# Fitting a nanobody to an SMI1 / KNR4 family protein

A protein surface that mixes carboxylates with nonpolar side chains and exposed backbone poses a chemical problem: a binder must cover the greasy parts while compensating every polar group that it strips of water. The target here, an SMI1 / KNR4 family protein from Neisseriaceae (possibly one domain of it), offers such a surface.

Target sequence: MDLIERIRRFFAENEIGETAGTPDTPQDVADIGQMLNLRPNPLYQKIISEFGPCYLGLELYARHRPDDGVIIQTQWFRQAAQDAGLSGYEHFLAIADNGSGDKILLGADSNELFLFAHDSGEILPLAQEYGCAGTLDGLIGEYLEEEENRNGKEDKDAQAV

Starting nanobody: QVQLQESGGGLVQAGGSLRLSCAASGRTSDIKSMGWFRQAPGKEREFVAAVIWKAGSTYNADSVKGRFTISRDNAKNTVSLQMNSLKPEDTAVYYCAASRSRFFSEKYFDYWGQGTQVTVSS

Computed backbone of the complex, before any changes:
């Protein structure tokens, strides 16, 4: 099953937990590339175009939400990276925050995710920092599979007396 | 289910140190991160520190960086928070929390301890 179709089915069937946000418009998506002078990752573009800001194992910024959206968060990242003396960072979008102030980064040419550690000014592979697959599609796939397993485990636990 | 039990809170003078511990029991195999939140009276609960369980990577809120150190002991299913150079502003109820997520927003933490009081006198 195509990953976008898996996500679509997950949100359609998930009545209690996380749901899709309001889809970004074609102009919203175009603004990201134009205002940041970069090419956004194709998978990320598909996700925000259909589902908007949403949680799929990470809380994704879309054009305007959450936290003022991906353009503002990427501009913040760029300023922090420049202040840290980094180079080669201009192609990254900051598509999420880890909850401690660090940014999750994604470029256009692969689905590999990186962590910008804002205190040290380092860009580190997310796979190493989290002990996981470390790609956008891998993280989403892991989350979707785990939600299915949790529902089955909870059903068995609920039937135990 | 996962049960979390904190210990180590108390009263300390400014500039002093405390070490909190949290033991996890029950069905812990799905836990991907554990950490600490705190809530001062009249304030929202805020993130303090977390550890990614398998990788061991640690993350701190800006307000405690350089002063607090989170650590884990996988053999005992425990996390600890070493709190140094304590300030009156650190006074709060500290909660141990566990998550099936690697993201540290409060809403993704599924399991919570009862909380332990830390009071820092000036």

All structures and binding outcomes here are computed, and none comes from an experiment. A script chooses the mutations, and each candidate is compared with its parent, the best design so far. Numbering runs sequentially along each chain, without an antibody scheme. CDR1, CDR2 and CDR3 are the nanobody's binding loops.

## 1. Ser57Gly and Phe104Met

In CDR2, Ser57 hydrogen-bonds to the backbone of target Glu129. In CDR3, Phe104 lies against target Asn98 and Gly99, with a backbone-to-backbone hydrogen bond to Asn98. What do Ser57Gly and Phe104Met do?

Prediction: The candidate is predicted to bind far more weakly. No reliable pose emerges, so contacts cannot explain the result, though both mutations add flexibility.

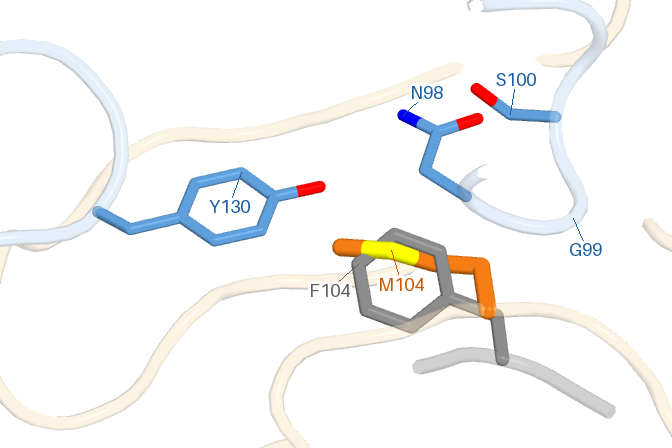
Phe104Met beside target Asn98, Gly99 and Ser100, with the old side chain gray, the new one orange and target residues blue. Dashes in these pictures mark polar contacts in a single prediction; the text follows the consensus of the predictions, so the two can differ.

## 2. Arg100Ser and Tyr108Asp

Within CDR3, Arg100 rests against the like-charged target Arg150, and Tyr108 against target Tyr55. How do Arg100Ser and Tyr108Asp fare?

Prediction: This pair is predicted to bind more weakly. Ser100 hydrogen-bonds to target Arg150 and Asp108 to target Tyr55, while binder Ser101 loses its bond to Tyr55. Relieving the repulsion looks helpful, so the contacts leave the decline largely unexplained.

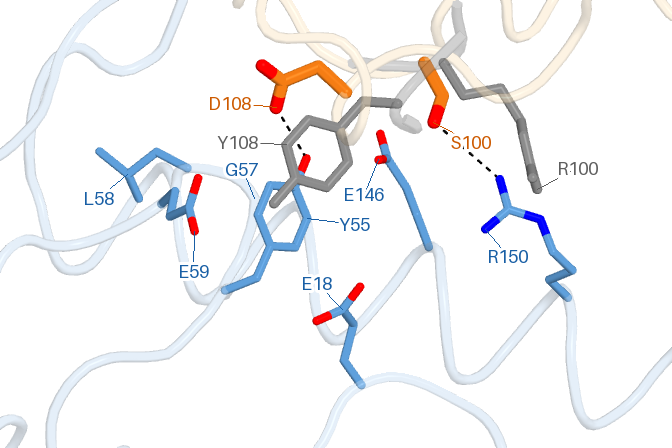
Tyr108Asp and Arg100Ser with target Tyr55, Glu59 and Arg150.

## 3. Asp30Gln, Lys32Tyr and Phe103Asn

In CDR1, Asp30 has no steady partner and Lys32 forms a salt bridge with target Glu146. Phe103 in CDR3 nestles against target Leu58, Asp97 and Asn98. What follows from Asp30Gln, Lys32Tyr and Phe103Asn?

Prediction: Much weaker binding is expected. Gln30 grazes target Glu154, while Tyr32 and Asn103 hydrogen-bond to the target backbone at Tyr130 and Asp97, respectively. These bonds probably cannot repay the lost salt bridge and aromatic packing.

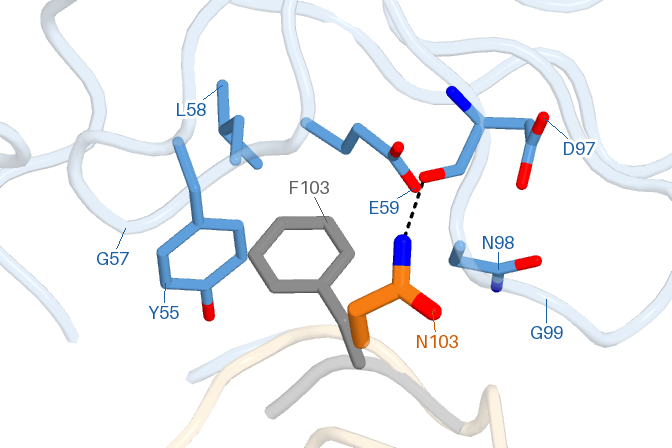
Phe103Asn with target Leu58, Asp97 and Asn98.

## 4. Asp30Gly, Arg102Tyr and Phe104Tyr

Arg102 in CDR3 contacts target Tyr130 and pairs with Glu142. Binder Phe104 covers target Asn98 and Gly99, while Asp30 is unengaged. What happens with Asp30Gly, Arg102Tyr and Phe104Tyr?

Prediction: The nanobody is predicted to bind far more weakly. Tyr102 meets target Tyr130, Cys132 and Leu139 but gives up the salt bridge. Tyr104 keeps its backbone bond and touches target Ser100, which loses contact with the binder's framework residue Phe47. Either tyrosine, or the flexible glycine, could be responsible.

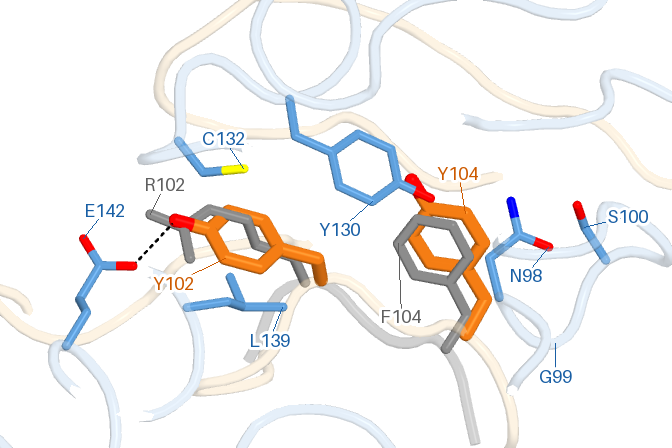
Arg102Tyr and Phe104Tyr with target Asn98, Ser100, Tyr130 and Glu142.

## 5. Lys32Tyr, Ser57Tyr and Arg102Val

Binder Lys32 and Arg102 pair with target Glu146 and Glu142, and Ser57 bonds to the backbone of target Glu129. How does the design respond to Lys32Tyr, Ser57Tyr and Arg102Val?

Prediction: Computed binding is far weaker, and the nanobody cannot be placed with confidence. Lost charge pairing and crowding at position 57 are plausible causes, with no contacts to confirm them.

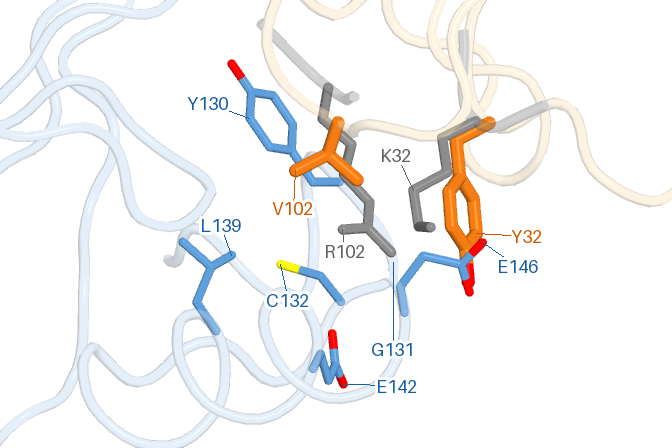
Arg102Val and Lys32Tyr with target Tyr130, Glu142 and Glu146.

## 6. Arg100Gly and Phe104Leu

Binder Arg100 adjoins target Arg150, and Phe104 lies over target Asn98 and Gly99. What comes of Arg100Gly and Phe104Leu?

Prediction: This candidate is predicted to bind much more weakly. Gly100 only brushes target Glu146. Leu104 retains the backbone bond and touches target Gly99, but no longer packs against Asn98. A looser CDR3 and the missing ring may both contribute.

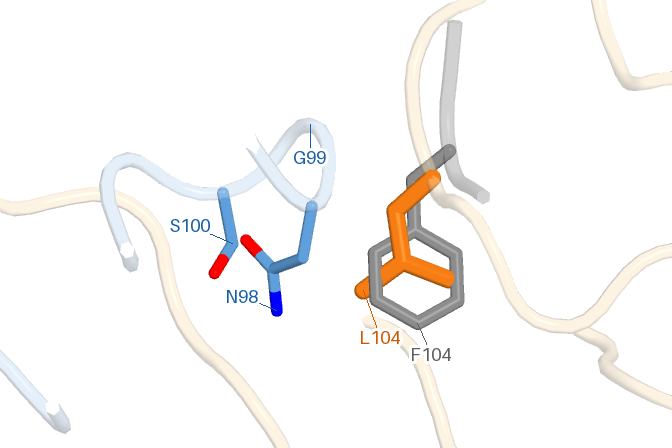
Phe104Leu with target Asn98, Gly99 and Ser100.

## 7. Ser105Arg and Tyr108Asp

Ser105 in CDR3 makes no lasting target contact, while nearby Tyr108 leans on target Tyr55. What is the effect of Ser105Arg with Tyr108Asp?

Prediction: The candidate is predicted to bind more tightly and becomes the parent. Arg105 forms salt bridges with target Glu59, Asp67 and Asp97, and Asp108 hydrogen-bonds to target Tyr55. Elsewhere, binder Arg100 gains a bridge to target Glu147, while binder Tyr59 lets go of target Leu115 and Glu129. Arginine's broad, positive tip suits a carboxylate cluster and probably helps, although neither mutation is tested alone.

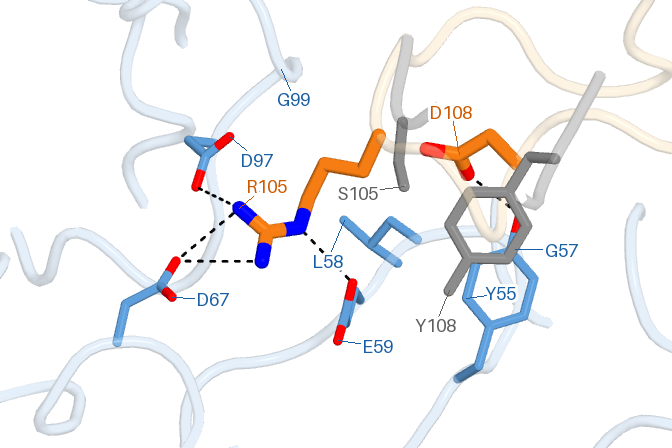
Ser105Arg and Tyr108Asp with target Tyr55, Glu59, Asp67 and Asp97.

## 8. Phe103Trp and Phe104Leu

Binder Phe103 now sits among target Leu58, Asn98, Ile104, Tyr130 and Leu139, and Phe104 holds target Asn98. What changes with Phe103Trp and Phe104Leu?

Prediction: Modelled binding weakens sharply. Trp103 reaches additional target residues and bonds to the Gly57 backbone, while Leu104 shifts its packing to target Gly99 and Ser100. The bridges from binder Arg100 to target Glu147 and from binder Arg105 to target Asp67 disappear, suggesting that the reshaped pair displaces the loop.

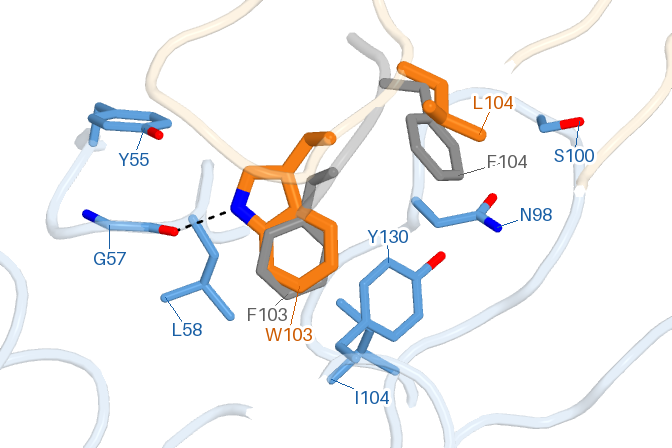
Phe103Trp and Phe104Leu with target Gly57, Leu58, Asn98 and Tyr130.

## 9. Ile52Asn and Phe104Leu

Ile52 in CDR2 presses on target Tyr130, as Phe104 does on target Asn98. Where do Ile52Asn and Phe104Leu lead?

Prediction: The design is predicted to bind more weakly. Asn52 finds no steady partner, Leu104 rests on target Gly99, and binder Arg102 loses its bridge to target Glu142. Reduced nonpolar cover at both mutated sites is a likely cost.

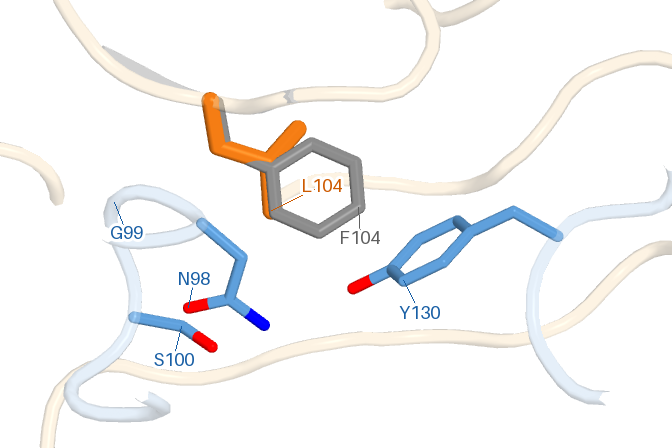
Phe104Leu with target Asn98, Gly99 and Tyr130.

## 10. Ile52Leu and Phe104Pro

Binder Ile52 touches target Tyr130, and the backbone of Phe104 bonds to that of target Asn98. What about Ile52Leu and Phe104Pro?

Prediction: Far weaker binding is predicted, with no dependable structure for the complex. Proline restricts the backbone and lacks an amide hydrogen, so it may disrupt the pairing with Asn98, though Leu52 could share the blame.

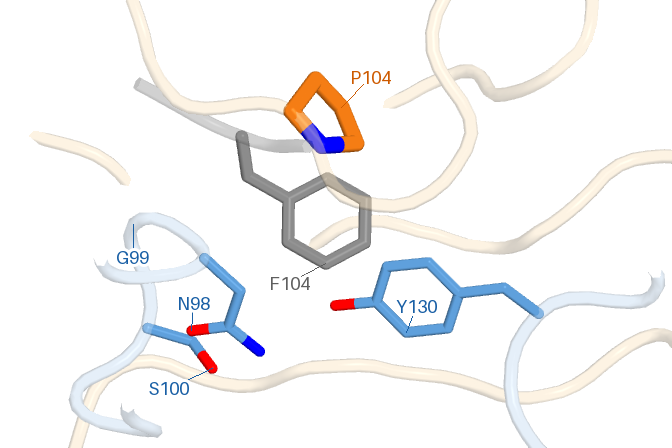
Phe104Pro, laid onto the parent's pose, with target Asn98, Gly99 and Ser100.

## 11. Ala55Val and Ser57Asn

In CDR2, Ala55 touches target Tyr130 and Ser57 bonds to the backbone of target Glu129. How do Ala55Val and Ser57Asn compare?

Prediction: This version is predicted to bind more tightly, and both mutations carry forward. Val55 and Asn57 keep the same partners, while binder Lys107 gains a salt bridge to target Glu18. Slightly larger side chains may fit more snugly, though the local contacts do not establish this.

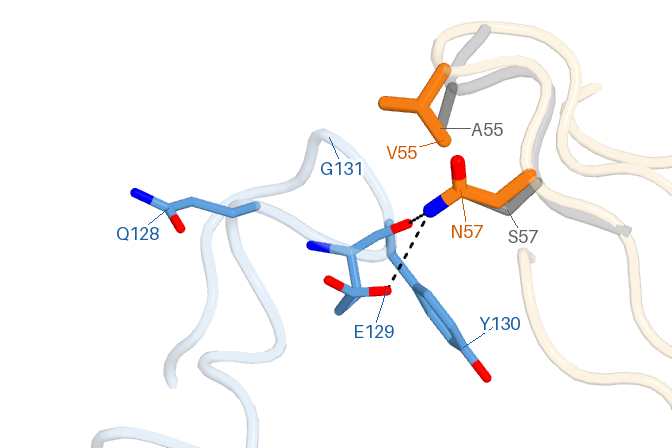
Ala55Val and Ser57Asn with target Glu129, Tyr130 and Gly131.

## 12. Phe104Leu and Asp108His

Binder Phe104 lies against target Asn98, and Asp108 hydrogen-bonds to target Tyr55. What results from Phe104Leu and Asp108His?

Prediction: The pair is predicted to bind far more weakly. Leu104 again trades packing on target Asn98 for Gly99, and His108 touches target Tyr55 without the hydrogen bond. Binder Arg100 also parts from target Glu147. These losses along CDR3 probably add up.

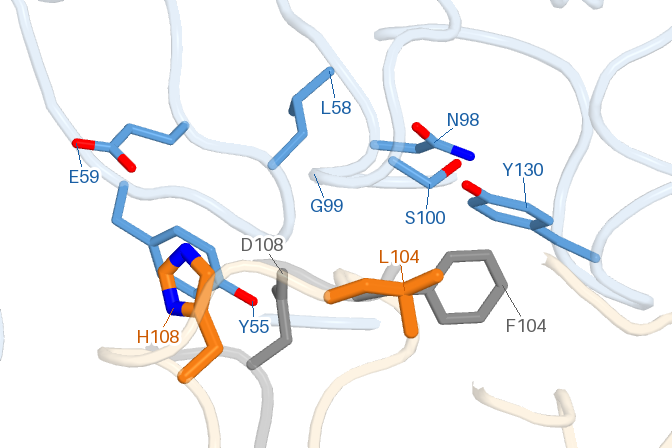
Phe104Leu and Asp108His with target Tyr55, Asn98 and Gly99.

## 13. Lys32Arg, Val55Tyr and Ser101Tyr

Binder Lys32 pairs with target Glu146, Val55 meets target Tyr130, and Ser101 in CDR3 skims target Tyr55 and Gly57. What do Lys32Arg, Val55Tyr and Ser101Tyr bring?

Prediction: Binding is expected to be weaker. Arg32 preserves the salt bridge, and Tyr101 contacts target Tyr55 and Tyr143 and bonds to Glu147. However, the binder's new Tyr55 has no stable contact, and its Asn57 loses the bond to target Glu129. Loosening CDR2 may outweigh the additions in CDR3.

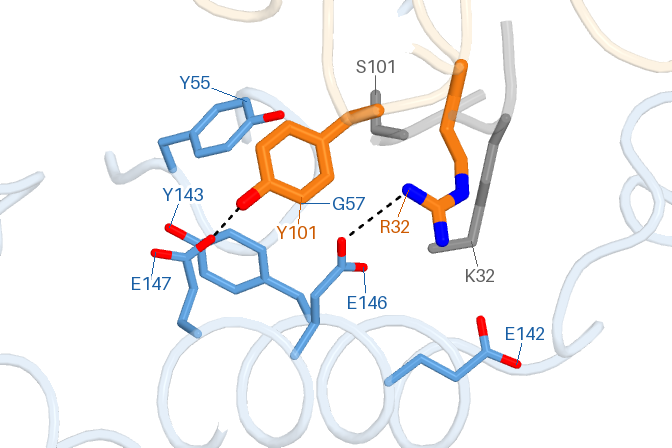
Ser101Tyr and Lys32Arg with target Tyr55, Tyr143, Glu146 and Glu147.

## 14. Lys32Tyr, Phe104Leu and Lys107Arg

Lys107 in CDR3 bridges target Glu18 and Glu59, Lys32 pairs with target Glu146, and Phe104 holds target Asn98. How do Lys32Tyr, Phe104Leu and Lys107Arg perform?

Prediction: The combination is predicted to bind more weakly. Arg107 keeps the bridges, but Tyr32 replaces a charge pair with a hydrogen bond, and Leu104 moves its packing to target Gly99. Binder Arg102 leaves target Tyr130 and gains a bridge to Glu146. The cost plausibly lies in these rearrangements.

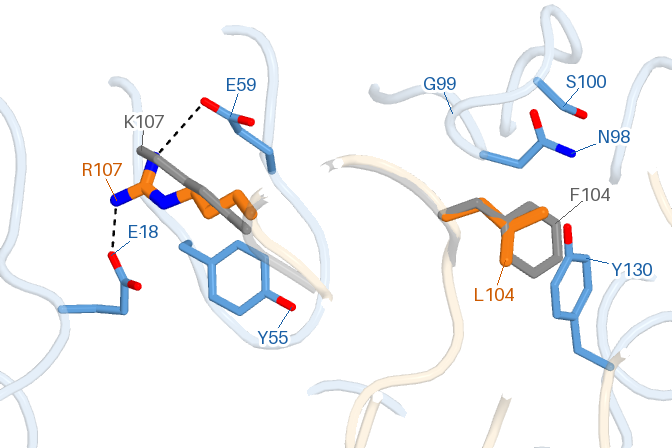
Lys107Arg and Phe104Leu with target Glu18, Glu59 and Asn98.

## 15. Arg102Tyr, Lys107Arg and Asp110Gly

In CDR3, Arg102 contacts target Tyr130 and Cys132 and pairs with Glu142, Lys107 bridges target Glu18 and Glu59, and Asp110 has no regular partner. What follows from Arg102Tyr, Lys107Arg and Asp110Gly?

Prediction: The nanobody is predicted to bind more tightly, making this the parent. Tyr102 lies against target Tyr130, Cys132 and Leu139 and hydrogen-bonds to Glu142. Arg107 keeps the bridges, Gly110 stays unengaged, and binder Lys32 adds a bridge to target Glu142. Tyrosine seems suited to this nonpolar patch with an acidic rim. Yet Tyr102 and Arg107 each appear in earlier losing candidates, so their value probably depends on the accompanying mutations.

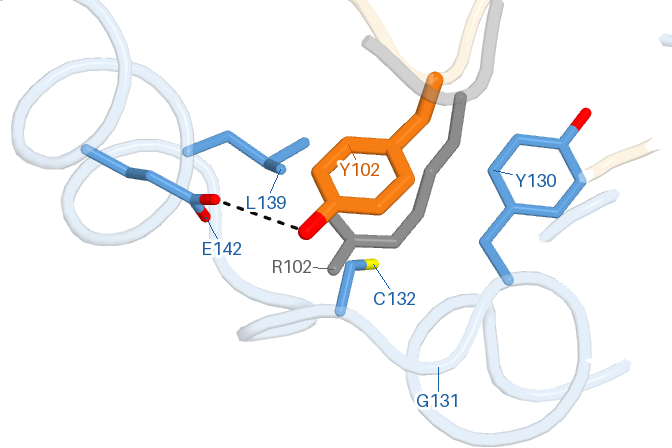
Arg102Tyr with target Tyr130, Cys132, Leu139 and Glu142.

## 16. Lys32Val and Tyr59Glu

Binder Lys32 now bridges target Glu142 and Glu146, while Tyr59 in CDR2 rests on target Tyr130. What happens with Lys32Val and Tyr59Glu?

Prediction: This candidate is predicted to bind much more weakly. Val32 makes no steady contact, and binder Glu59 hydrogen-bonds to target Ser100 but sits near target Asp102. Lost salt bridges and added repulsion probably act together.

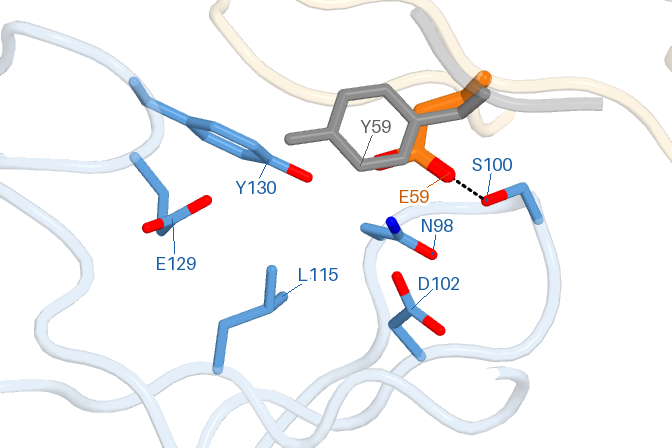
Tyr59Glu with target Ser100, Asp102 and Tyr130.

## What does this target want from a binder?

The best design is candidate 15, predicted to bind far more tightly than the start, with a confidently modelled interface. It carries Ala55Val, Ser57Asn, Arg102Tyr, Ser105Arg, Lys107Arg, Tyr108Asp and Asp110Gly.

Final sequence: QVQLQESGGGLVQAGGSLRLSCAASGRTSDIKSMGWFRQAPGKEREFVAAVIWKVGNTYNADSVKGRFTISRDNAKNTVSLQMNSLKPEDTAVYYCAASRSYFFRERDFGYWGQGTQVTVSS

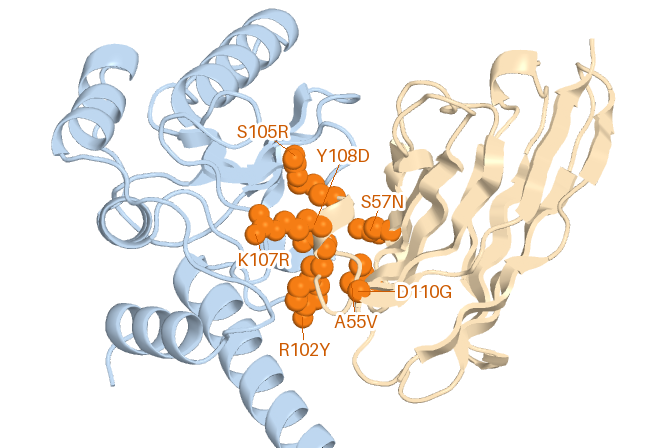
The whole final complex, with the target pale blue, the binder pale orange and side chains that differ from the start as orange spheres.

Because mutations always come in groups, preferences at single positions are inferences. The predictions favor an aromatic center in CDR3: Tyr102 beside target Cys132 and Leu139, Phe103 among target Leu58, Ile104 and Leu126, and Phe104 paired by its backbone with target Asn98.

Around that center, they favor positive side chains facing carboxylates: Arg105 at target Glu59, Asp67 and Asp97, arginine or lysine at 107 for target Glu18 and Glu59, and Lys32 at target Glu142 and Glu146. Binder Ile52, Val55 and Tyr59 supply nonpolar cover for target Tyr130, while the short polar side chains of Asn57 and Asp108 hydrogen-bond to target Glu129 and Tyr55.

The predictions argue against replacing binder Lys32, Phe103 or Phe104, since every candidate that does so fares worse. They also discourage tyrosine at binder positions 55 and 57, a polar residue at 52 and an acid at 59. Above all, they favor additions that leave the aromatic center and its surrounding charge pairs largely in place.